Interviewer: The target is the Antitoxin Xre/MbcA/ParS-like toxin-binding domain-containing protein from Paracoccaceae, and the binder is a nanobody. The chemical problem is a site where greasy side chains sit among charged ones, so a binder has to cover the first without offending the second. Here are the two sequences.
Target: MDQLIAEIEVYTAARGISPQNLLRKVINAPWGQWQKWKDGTSSPTMIIADKLRDFMVANPAVETPEDAT
Starting nanobody: QVQLVESGGGLVQAGDSLRLSCAASGRTSSSLAVAWFRQAPGKEREFVAAIIWLFGATYYADSVRGRFTISKDNAKNTVNLRMNSLKSEDTAIYYCAAVELPKSYDFSDESLYDYWGQGTQVTVSS

Backbone model:
């Protein structure tokens, strides 16, 4: 789970979006879901984790990680 | 834990190309990021390039951008550095490094990386 958190943070920083916005886009997550994963008070199912990783693989960040404005 | 072994170093002439490989064994696909660093004689070790394993995002030092390409091969569990248009200033020991859970997202920071290979010598003669 901790590696998924880091993957999401790196991905969303490269895309210029928040992790909560990614969760909302991909799994329609309720408000506060990201913070609960960060705090360790909840965790994604294997299916949800796979869905998020699949999305990040299929929708790579912009072509260079340094392309943020 | 991850074991890293570099290969592909050697002696080449300026303008040549060379391909380094970093084999990761032990735990397959456990690294979040893999990077190359290099150290020339009498100089501090410097960042060359990094790649994010899951989605392939890449980072390059300005000195190598456009000449070097970092890539991964999921099937072989390797990371490669293709070095084109080599110059004498590229002469160095090249190190592969990896991290599973980075404490920051500045992948050019060598202190980020927990696992290091032994290094492979690249010598570019003029």
């Amino acid at each position: 789970m901790d590696q998924l958190i880091a993957e999401i943070e790196v991905y969303t920083a490269a895309r210029g979006i928040s992790p909560q916005n990614l969760l909302r886009k991909v799994i329609n997550a309720p408000w506060g879901q990201w913070q609960k994963w960060k705090d360790g008070t909840s965790s994604p199912t294997m299916i949800i984790a796979d869905k998020l990783r699949d999305f990040m693989v299929a929708n790579p960040a912009v072509e260079t990680p340094e392309d943020a404005t | 834990q991850v074991q890293l072994v570099e290969s592909g170093g050697g002696l080449v002439q300026a303008g040549d190309s060379l391909r380094l490989s970093c084999a990761a064994s032990g735990r397959t696909s456990s690294s979040l990021a893999v990077a190359w660093f290099r150290q020339a004689p009498g100089k501090e070790r410097e960042f060359v390039a990094a790649i994010i394993w899951l989605f392939g995002a890449t980072y390059y030092a300005d000195s190598v951008r456009g000449r070097f390409t970092i890539s991964k091969d999921n099937a072989k569990n390797t990371v490669n550095l293709r070095m084109n248009s080599l110059k004498s200033e590229d002469t160095a020991i090249y190190y592969c490094a990896a991290v599973e859970l980075p404490k920051s997202y500045d992948f050019s920071d060598e202190s980020l990386y927990d696992y290091w290979g032994q290094g492979t010598q690249v010598t570019v003669s003029s």

Interviewer: What does the nanobody face there?

Designer: One target helix offers Ala6 and Val10, with Glu7 and Glu9 beside them. Another offers Met56 and Val57, near Arg53, and a loop runs from Pro60 to Thr64. The nanobody answers with its three binding loops: Leu32 in CDR1, Ile52, Leu54 and Phe55 in CDR2, and Tyr105 and Phe107 in CDR3. Its residues are counted straight along the chain, not by an antibody scheme. All the structures and binding effects we discuss are computed predictions; none has been measured.

Interviewer: Would ordering S30D + Y105E give me a better binder than I have now?

Designer: No, a much worse binder, by prediction, so the running best stays as it is. Ser30, in CDR1, uses its backbone to hydrogen-bond target Gln3. Tyr105 lies against Ala6, Glu9 and Val10 and hydrogen-bonds Glu9. The model can't place either replacement reliably. I infer that Glu105 gives up the aromatic ring and sets a negative charge near Glu9, but the two mutations aren't separated.

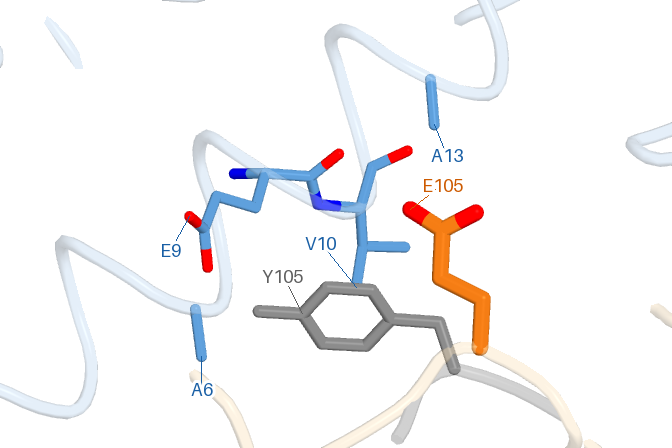
Y105E laid onto the earlier design's pose, with the old side chain in gray, the new one in orange and target residues Ala6, Glu9, Val10 and Ala13 in blue. Dashes in these pictures mark polar contacts in a single prediction; some don't hold up in repeat predictions, and the text doesn't count them.

Interviewer: Choose one label for F55L: beneficial, detrimental or neutral.

Designer: Detrimental, the prediction says, by a plain margin, and Phe55 stays. This CDR2 residue covers target Val10, Tyr11 and Met56. With leucine there, the model doesn't settle on a trustworthy pose. Leucine is still greasy, so my inference is that the smaller, non-aromatic side chain covers too little of that patch.

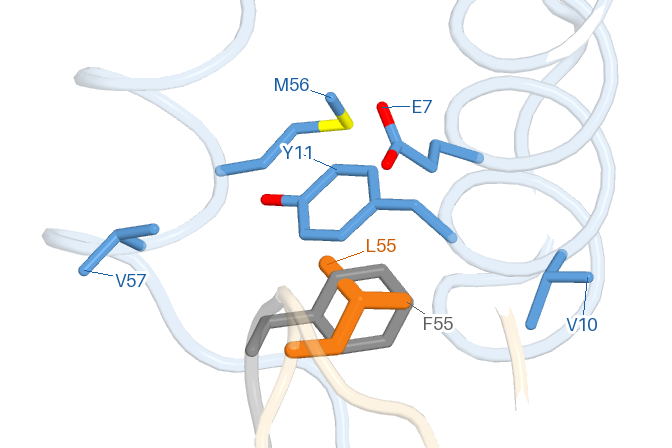
F55L in close-up, with target residues Glu7, Val10, Tyr11, Met56 and Val57.

Interviewer: Is the Y105K + F107V variant a stronger or weaker binder than the running best?

Designer: Weaker, and by a wide margin in the predictions; it is not kept. Tyr105 has the contacts I described, and Phe107, also in CDR3, rests on target Val10. Neither new side chain gets a dependable position. Lysine could in principle attract Glu9, so I infer that charge doesn't make up for losing aromatic surface. Which mutation costs more is unknown.

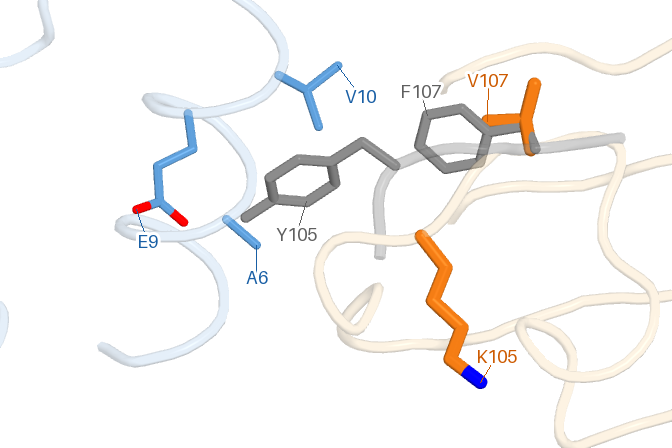
Y105K and F107V laid onto the earlier design's pose, with target residues Ala6, Glu9 and Val10.

Interviewer: Can you tell me whether S30K + S104N improves or worsens binding to the target?

Designer: It is predicted to improve it, clearly, and the pair is carried forward. The listed contacts don't explain why: residue 30 keeps its backbone hydrogen bond to Gln3, and residue 104, in CDR3, has no steady target contact before or after. A positive charge at 30 may suit a surface rich in glutamates, but that is an inference, and the credit can't be divided.

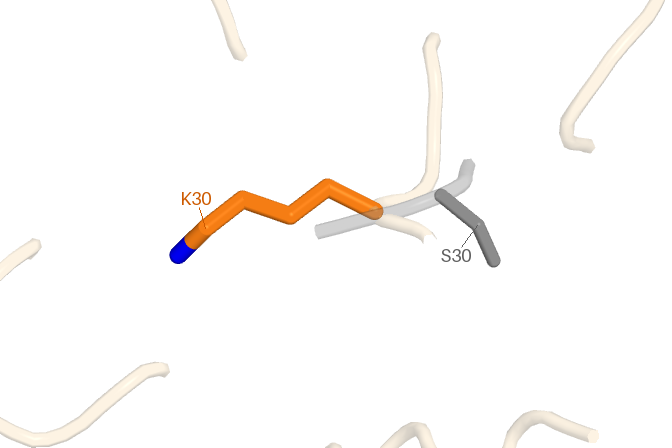
S30K in close-up, where no target residue is close enough to be drawn.

Interviewer: Tell me whether F55Y + Y105V leaves the binder binding the target better or worse than the running best.

Designer: Much worse, as modelled, so both aromatics stay as they were. Phe55 sits on Val10, Tyr11 and Met56; Tyr105 touches Ala6, Glu9 and Val10. The contacts of the new side chains can't be read with any confidence. Valine is small and has no polar group to hydrogen-bond Glu9, which I infer hurts. Tyr55 keeps a ring but adds a hydroxyl, and its share of the loss is unclear.

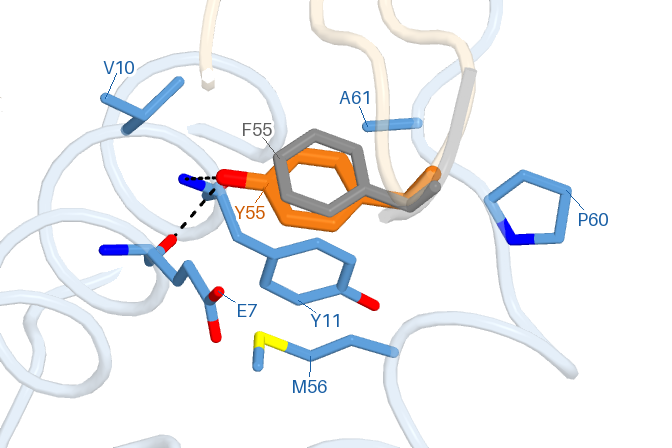
F55Y in close-up, with target residues Glu7, Val10, Tyr11, Met56, Pro60 and Ala61.

Interviewer: Would ordering Y59S give me a better binder than I have now?

Designer: Yes, a better binder, the prediction says, and Ser59 joins the running best. Tyr59, in CDR2, only grazes target Val10. Ser59 rests on Thr64 instead, and its neighbors gain: Ile52 also reaches Thr64, and Phe55 reaches Pro60 and Ala61. I infer that removing a bulky ring lets this loop sit closer to the target's.

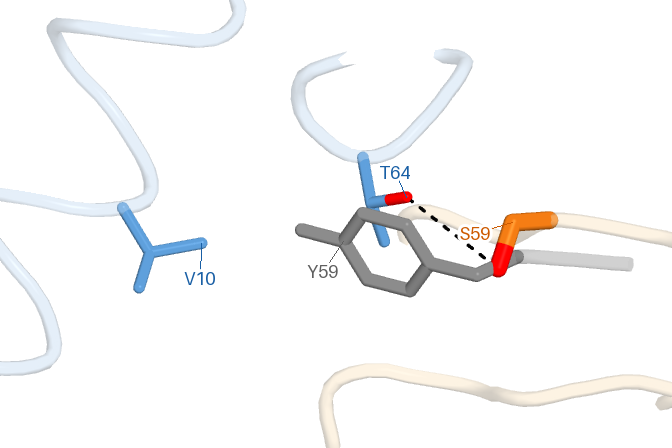
Y59S in close-up, with target residues Val10 and Thr64.

Interviewer: Choose one label for F55L + Y105R: beneficial, detrimental or neutral.

Designer: Detrimental, strongly so by prediction, and the running best is unchanged. Phe55 now covers Val10, Tyr11, Met56, Pro60 and Ala61, while Tyr105 keeps its place by Ala6, Glu9 and Val10. The model is unsure where either new residue goes. F55L is already predicted to hurt alone. Arginine has the right charge for Glu9 but no aromatic ring, and I infer that the ring matters more; this step can't prove it.

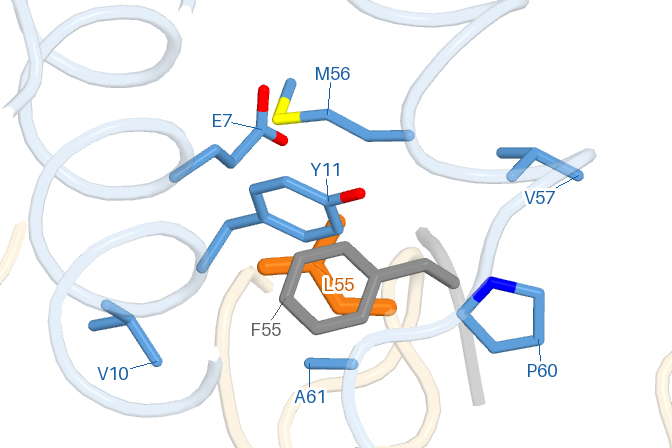
F55L in close-up, with target residues Glu7, Val10, Tyr11, Met56, Val57, Pro60 and Ala61.

Interviewer: Is the L32I + F55I variant a stronger or weaker binder than the running best?

Designer: Far weaker, according to the predictions, and it is set aside. Leu32, in CDR1, nestles against target Gln3, Ala6 and Glu7, and Phe55 covers its five-residue patch. The isoleucines have no reliable modelled contacts. Both are greasy, so polarity isn't the problem; I infer that size and shape are, most simply the missing ring at 55. The steps so far don't isolate position 32.

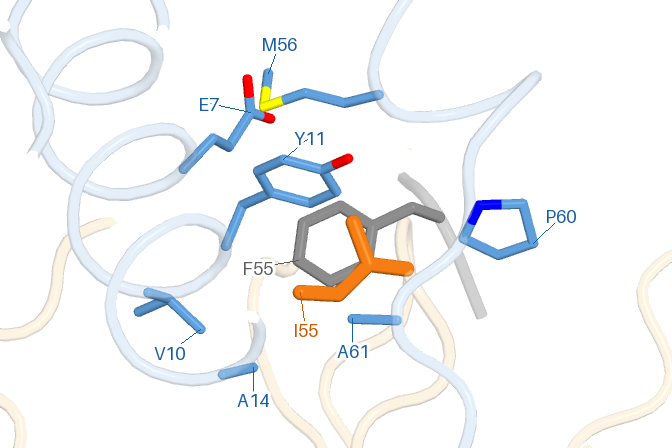
F55I in close-up, with target residues Glu7, Val10, Tyr11, Ala14, Met56, Pro60 and Ala61.

Interviewer: Can you tell me whether K30R + I52G improves or worsens binding to the target?

Designer: It worsens it, severely, in the model's estimate, so Lys30 and Ile52 remain. Lys30 hydrogen-bonds Gln3 through its backbone, and Ile52 sits on Val10 and Thr64. No firm pose comes back for either replacement. Arginine keeps the positive charge, whereas glycine has no side chain to cover Val10. I therefore suspect I52G, without a variant that tests it alone.

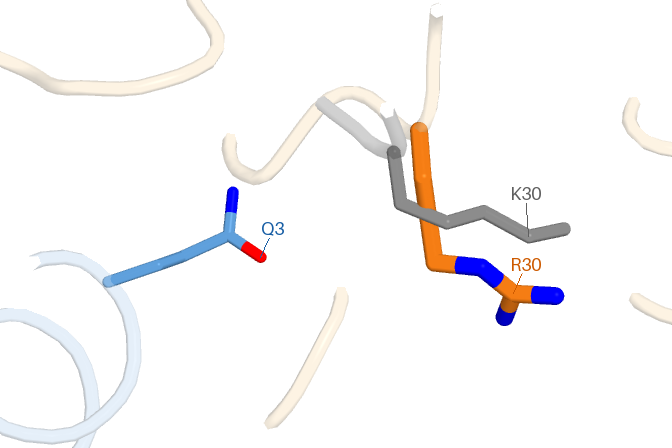
K30R laid onto the earlier design's pose, with target residue Gln3.

Interviewer: Tell me whether L54I + F107N leaves the binder binding the target better or worse than the running best.

Designer: Worse by a large margin, on the computed ranking, and neither mutation is kept. Leu54, in CDR2, packs among target Glu7, Arg53, Met56 and Val57; Phe107 rests on Val10. The new contacts are too uncertain to interpret. Asparagine puts a polar group where a greasy ring met Val10, which I infer is a poor trade. Whether isoleucine also hurts can't be told here.

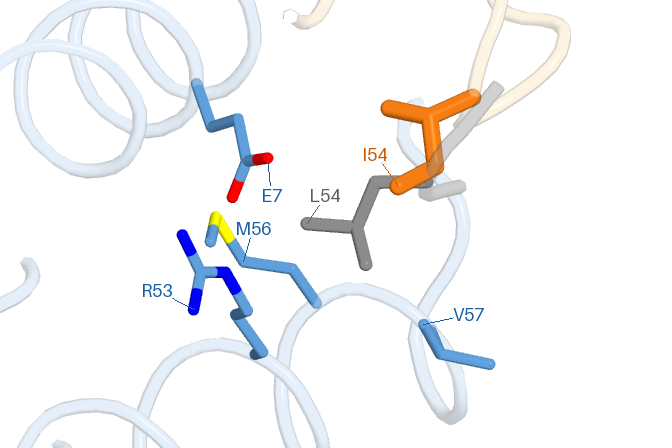
L54I in close-up, with target residues Glu7, Arg53, Met56 and Val57.

Interviewer: Would ordering L32T + L54F give me a better binder than I have now?

Designer: No, a far worse one is expected, and both leucines stay. Leu32 touches Gln3, Ala6 and Glu7, and Leu54 touches Glu7, Arg53, Met56 and Val57. The model commits to no position for the new pair. Threonine is smaller and more polar, phenylalanine larger, so I infer that one or both fit their spots poorly. The step doesn't say which.

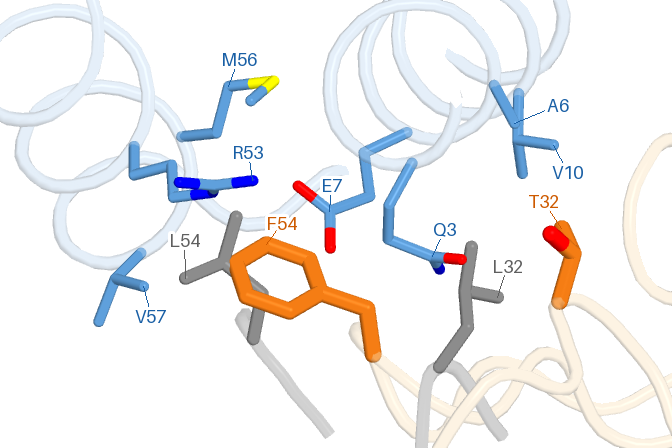
L32T and L54F in close-up, with target residues Gln3, Ala6, Glu7, Val10, Arg53, Met56 and Val57.

Interviewer: Choose one label for A57V + T58A: beneficial, detrimental or neutral.

Designer: Detrimental, and heavily, by prediction; the running best holds. In CDR2, Ala57 sits against target Ala61, Glu63 and Thr64, and Thr58 pairs backbone to backbone with Val62 and Thr64. Afterward Val57 touches only Val62, and Ala58 has no steady contact. The whole pose shifts: Ile52 loses Thr64, and Phe55 loses Met56 and Pro60, while Pro102 gains Ala6. I infer that valine is too bulky for this close approach, though T58A may contribute.

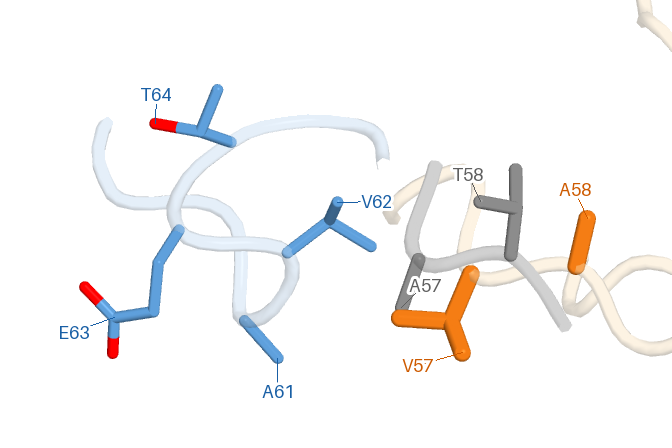
A57V and T58A in close-up, with target residues Ala61, Val62, Glu63 and Thr64.

Interviewer: Is the I52V + F55L variant a stronger or weaker binder than the running best?

Designer: Much weaker, as predicted, so it goes no further. Ile52 contacts Val10 and Thr64, next to Phe55 on its larger patch. Neither replacement is placed with confidence. Both side chains stay greasy but shrink, and I infer that lost coverage is the cost. F55L is predicted to hurt by itself; what I52V adds is unresolved.

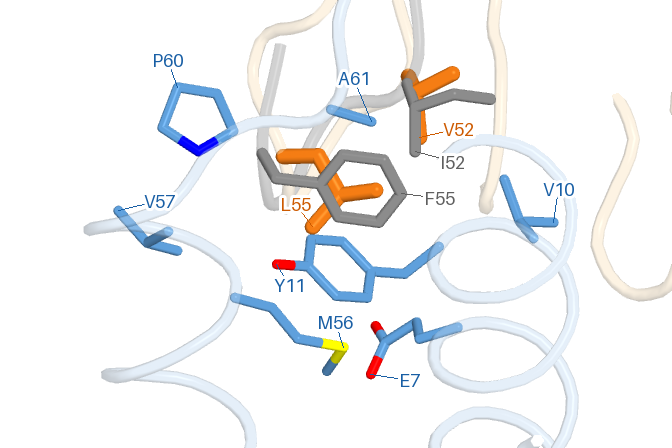
I52V and F55L in close-up, with target residues Glu7, Val10, Tyr11, Met56, Val57, Pro60 and Ala61.

Interviewer: Can you tell me whether S31P + S59K improves or worsens binding to the target?

Designer: It improves it, plainly, in the predictions, and both mutations enter the running best. The contacts hardly change: residue 31, in CDR1, only brushes Gln3 before and after, and residue 59 stays on Thr64. They don't account for the gain. Lysine's positive charge may be welcome because Glu63 neighbors Thr64 in the target chain, but that is an inference, and proline could matter too.

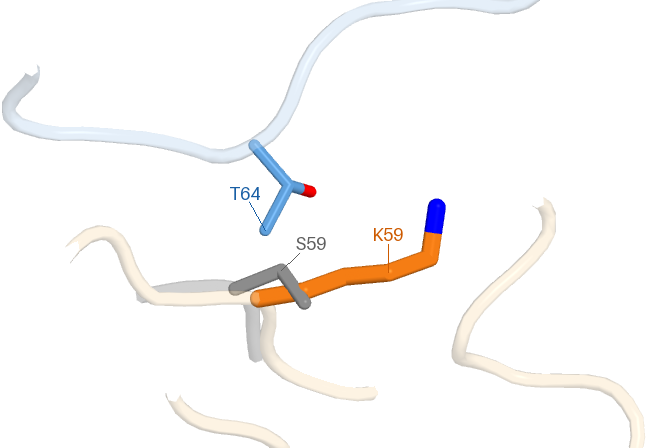
S59K in close-up, with target residue Thr64.

Interviewer: Tell me whether L32Y leaves the binder binding the target better or worse than the running best.

Designer: Much worse, by prediction, and Leu32 stays. Leucine fits against Gln3, Ala6 and Glu7; tyrosine gets no credible pose there. This mutation stands alone, so the predicted loss belongs to it. I infer that the larger, more polar side chain doesn't suit the space leucine fills.

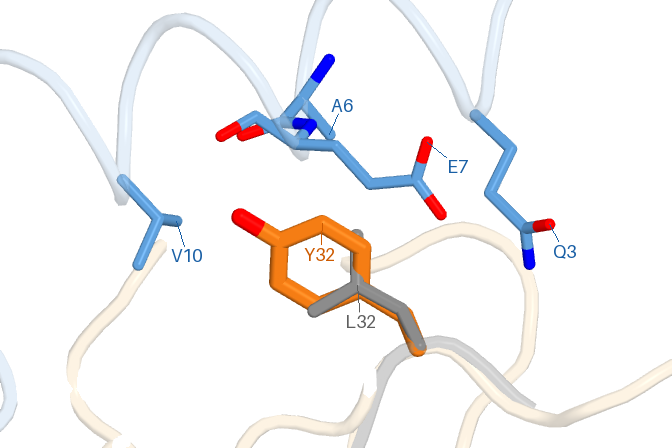
L32Y laid onto the earlier design's pose, with target residues Gln3, Ala6, Glu7 and Val10.

Interviewer: Would ordering F107W give me a better binder than I have now?

Designer: No, a worse binder, the model suggests, by a plain margin, so Phe107 is retained. Phenylalanine touches Val10; tryptophan keeps that contact and adds Thr64. The contacts alone would not predict a loss. Tryptophan's extra bulk may carry a cost they don't show, but that is only an inference.

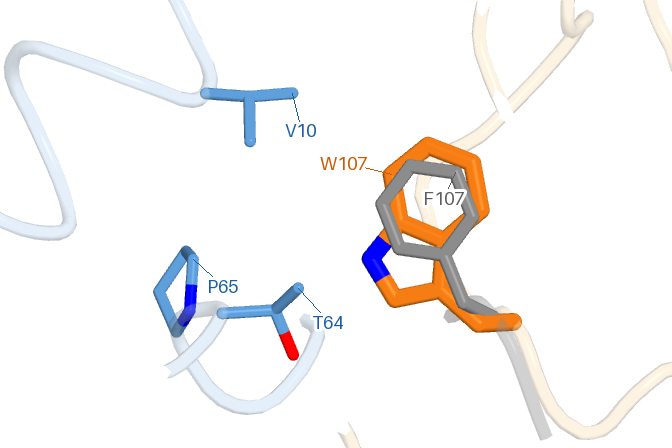
F107W in close-up, with target residues Val10, Thr64 and Pro65.

Interviewer: Choose one label for L54G + G56D: beneficial, detrimental or neutral.

Designer: Detrimental, by a large predicted margin, and it is not adopted. Leu54 fills the space by Glu7, Arg53, Met56 and Val57, while Gly56 just grazes Ala61 and Val62. The model offers no solid contacts for the replacements. Glycine removes leucine's whole side chain, which I infer is costly; Asp56 may add to the harm.

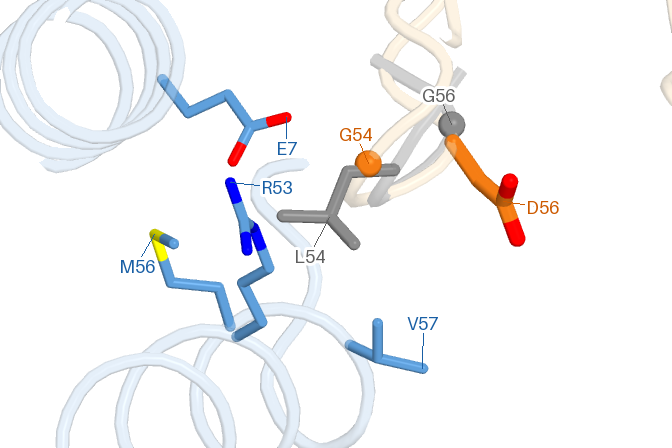
L54G and G56D in close-up, with target residues Glu7, Arg53, Met56 and Val57.

Interviewer: So which design ends up on top?

Designer: The one carrying S30K + S31P + Y59K + S104N relative to the start. It is predicted to bind far better than the starting nanobody, with moderate confidence in its interface. In that model Lys30 also forms a salt bridge with target Glu7, although it sits near the like-charged Arg53.
Final nanobody: QVQLVESGGGLVQAGDSLRLSCAASGRTSKPLAVAWFRQAPGKEREFVAAIIWLFGATKYADSVRGRFTISKDNAKNTVNLRMNSLKSEDTAIYYCAAVELPKNYDFSDESLYDYWGQGTQVTVSS

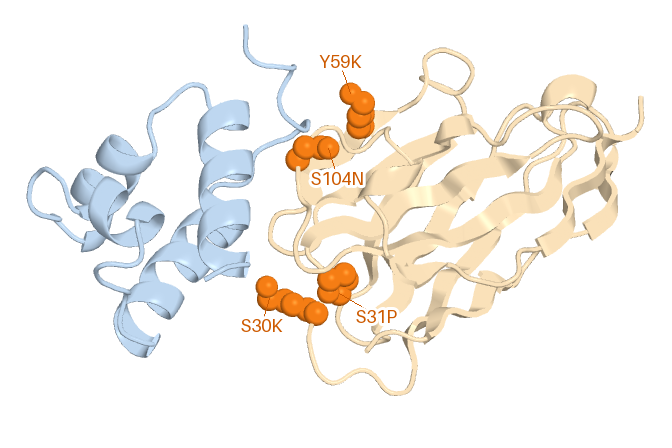
The whole final complex, with the target in pale blue, the binder in pale orange and the side chains that differ from the start as orange spheres.

Interviewer: What does this target want from a binder?

Designer: The predictions favor a greasy core with positive charge at its edge. Position 55 wants phenylalanine over Val10, Tyr11, Met56, Pro60 and Ala61: leucine is predicted to hurt alone, and isoleucine and tyrosine appear only in losing pairs. Position 32 wants leucine; tyrosine fails alone, while isoleucine and threonine fail in company. Leucine at 54 and isoleucine at 52 also look worth keeping, though every test of them is paired.

At 105, keep tyrosine, which offers both a ring and a hydrogen bond to Glu9. Acidic, basic and small greasy replacements all sit in losing pairs. At 107, phenylalanine is favored over tryptophan, and valine and asparagine fare badly in pairs.

Interviewer: And around that core?

Designer: Keep Ala57 and Thr58 beside the target's 61–64 loop, since changing them together shifts the pose. At 59, avoid the bulky tyrosine: serine is predicted to help, and lysine does well alongside S31P. Lysine at 30 is favored too, with its credit shared with S104N. Above all, be wary of trimming or swapping the large greasy side chains, and of expecting a charge at 105 to replace the ring.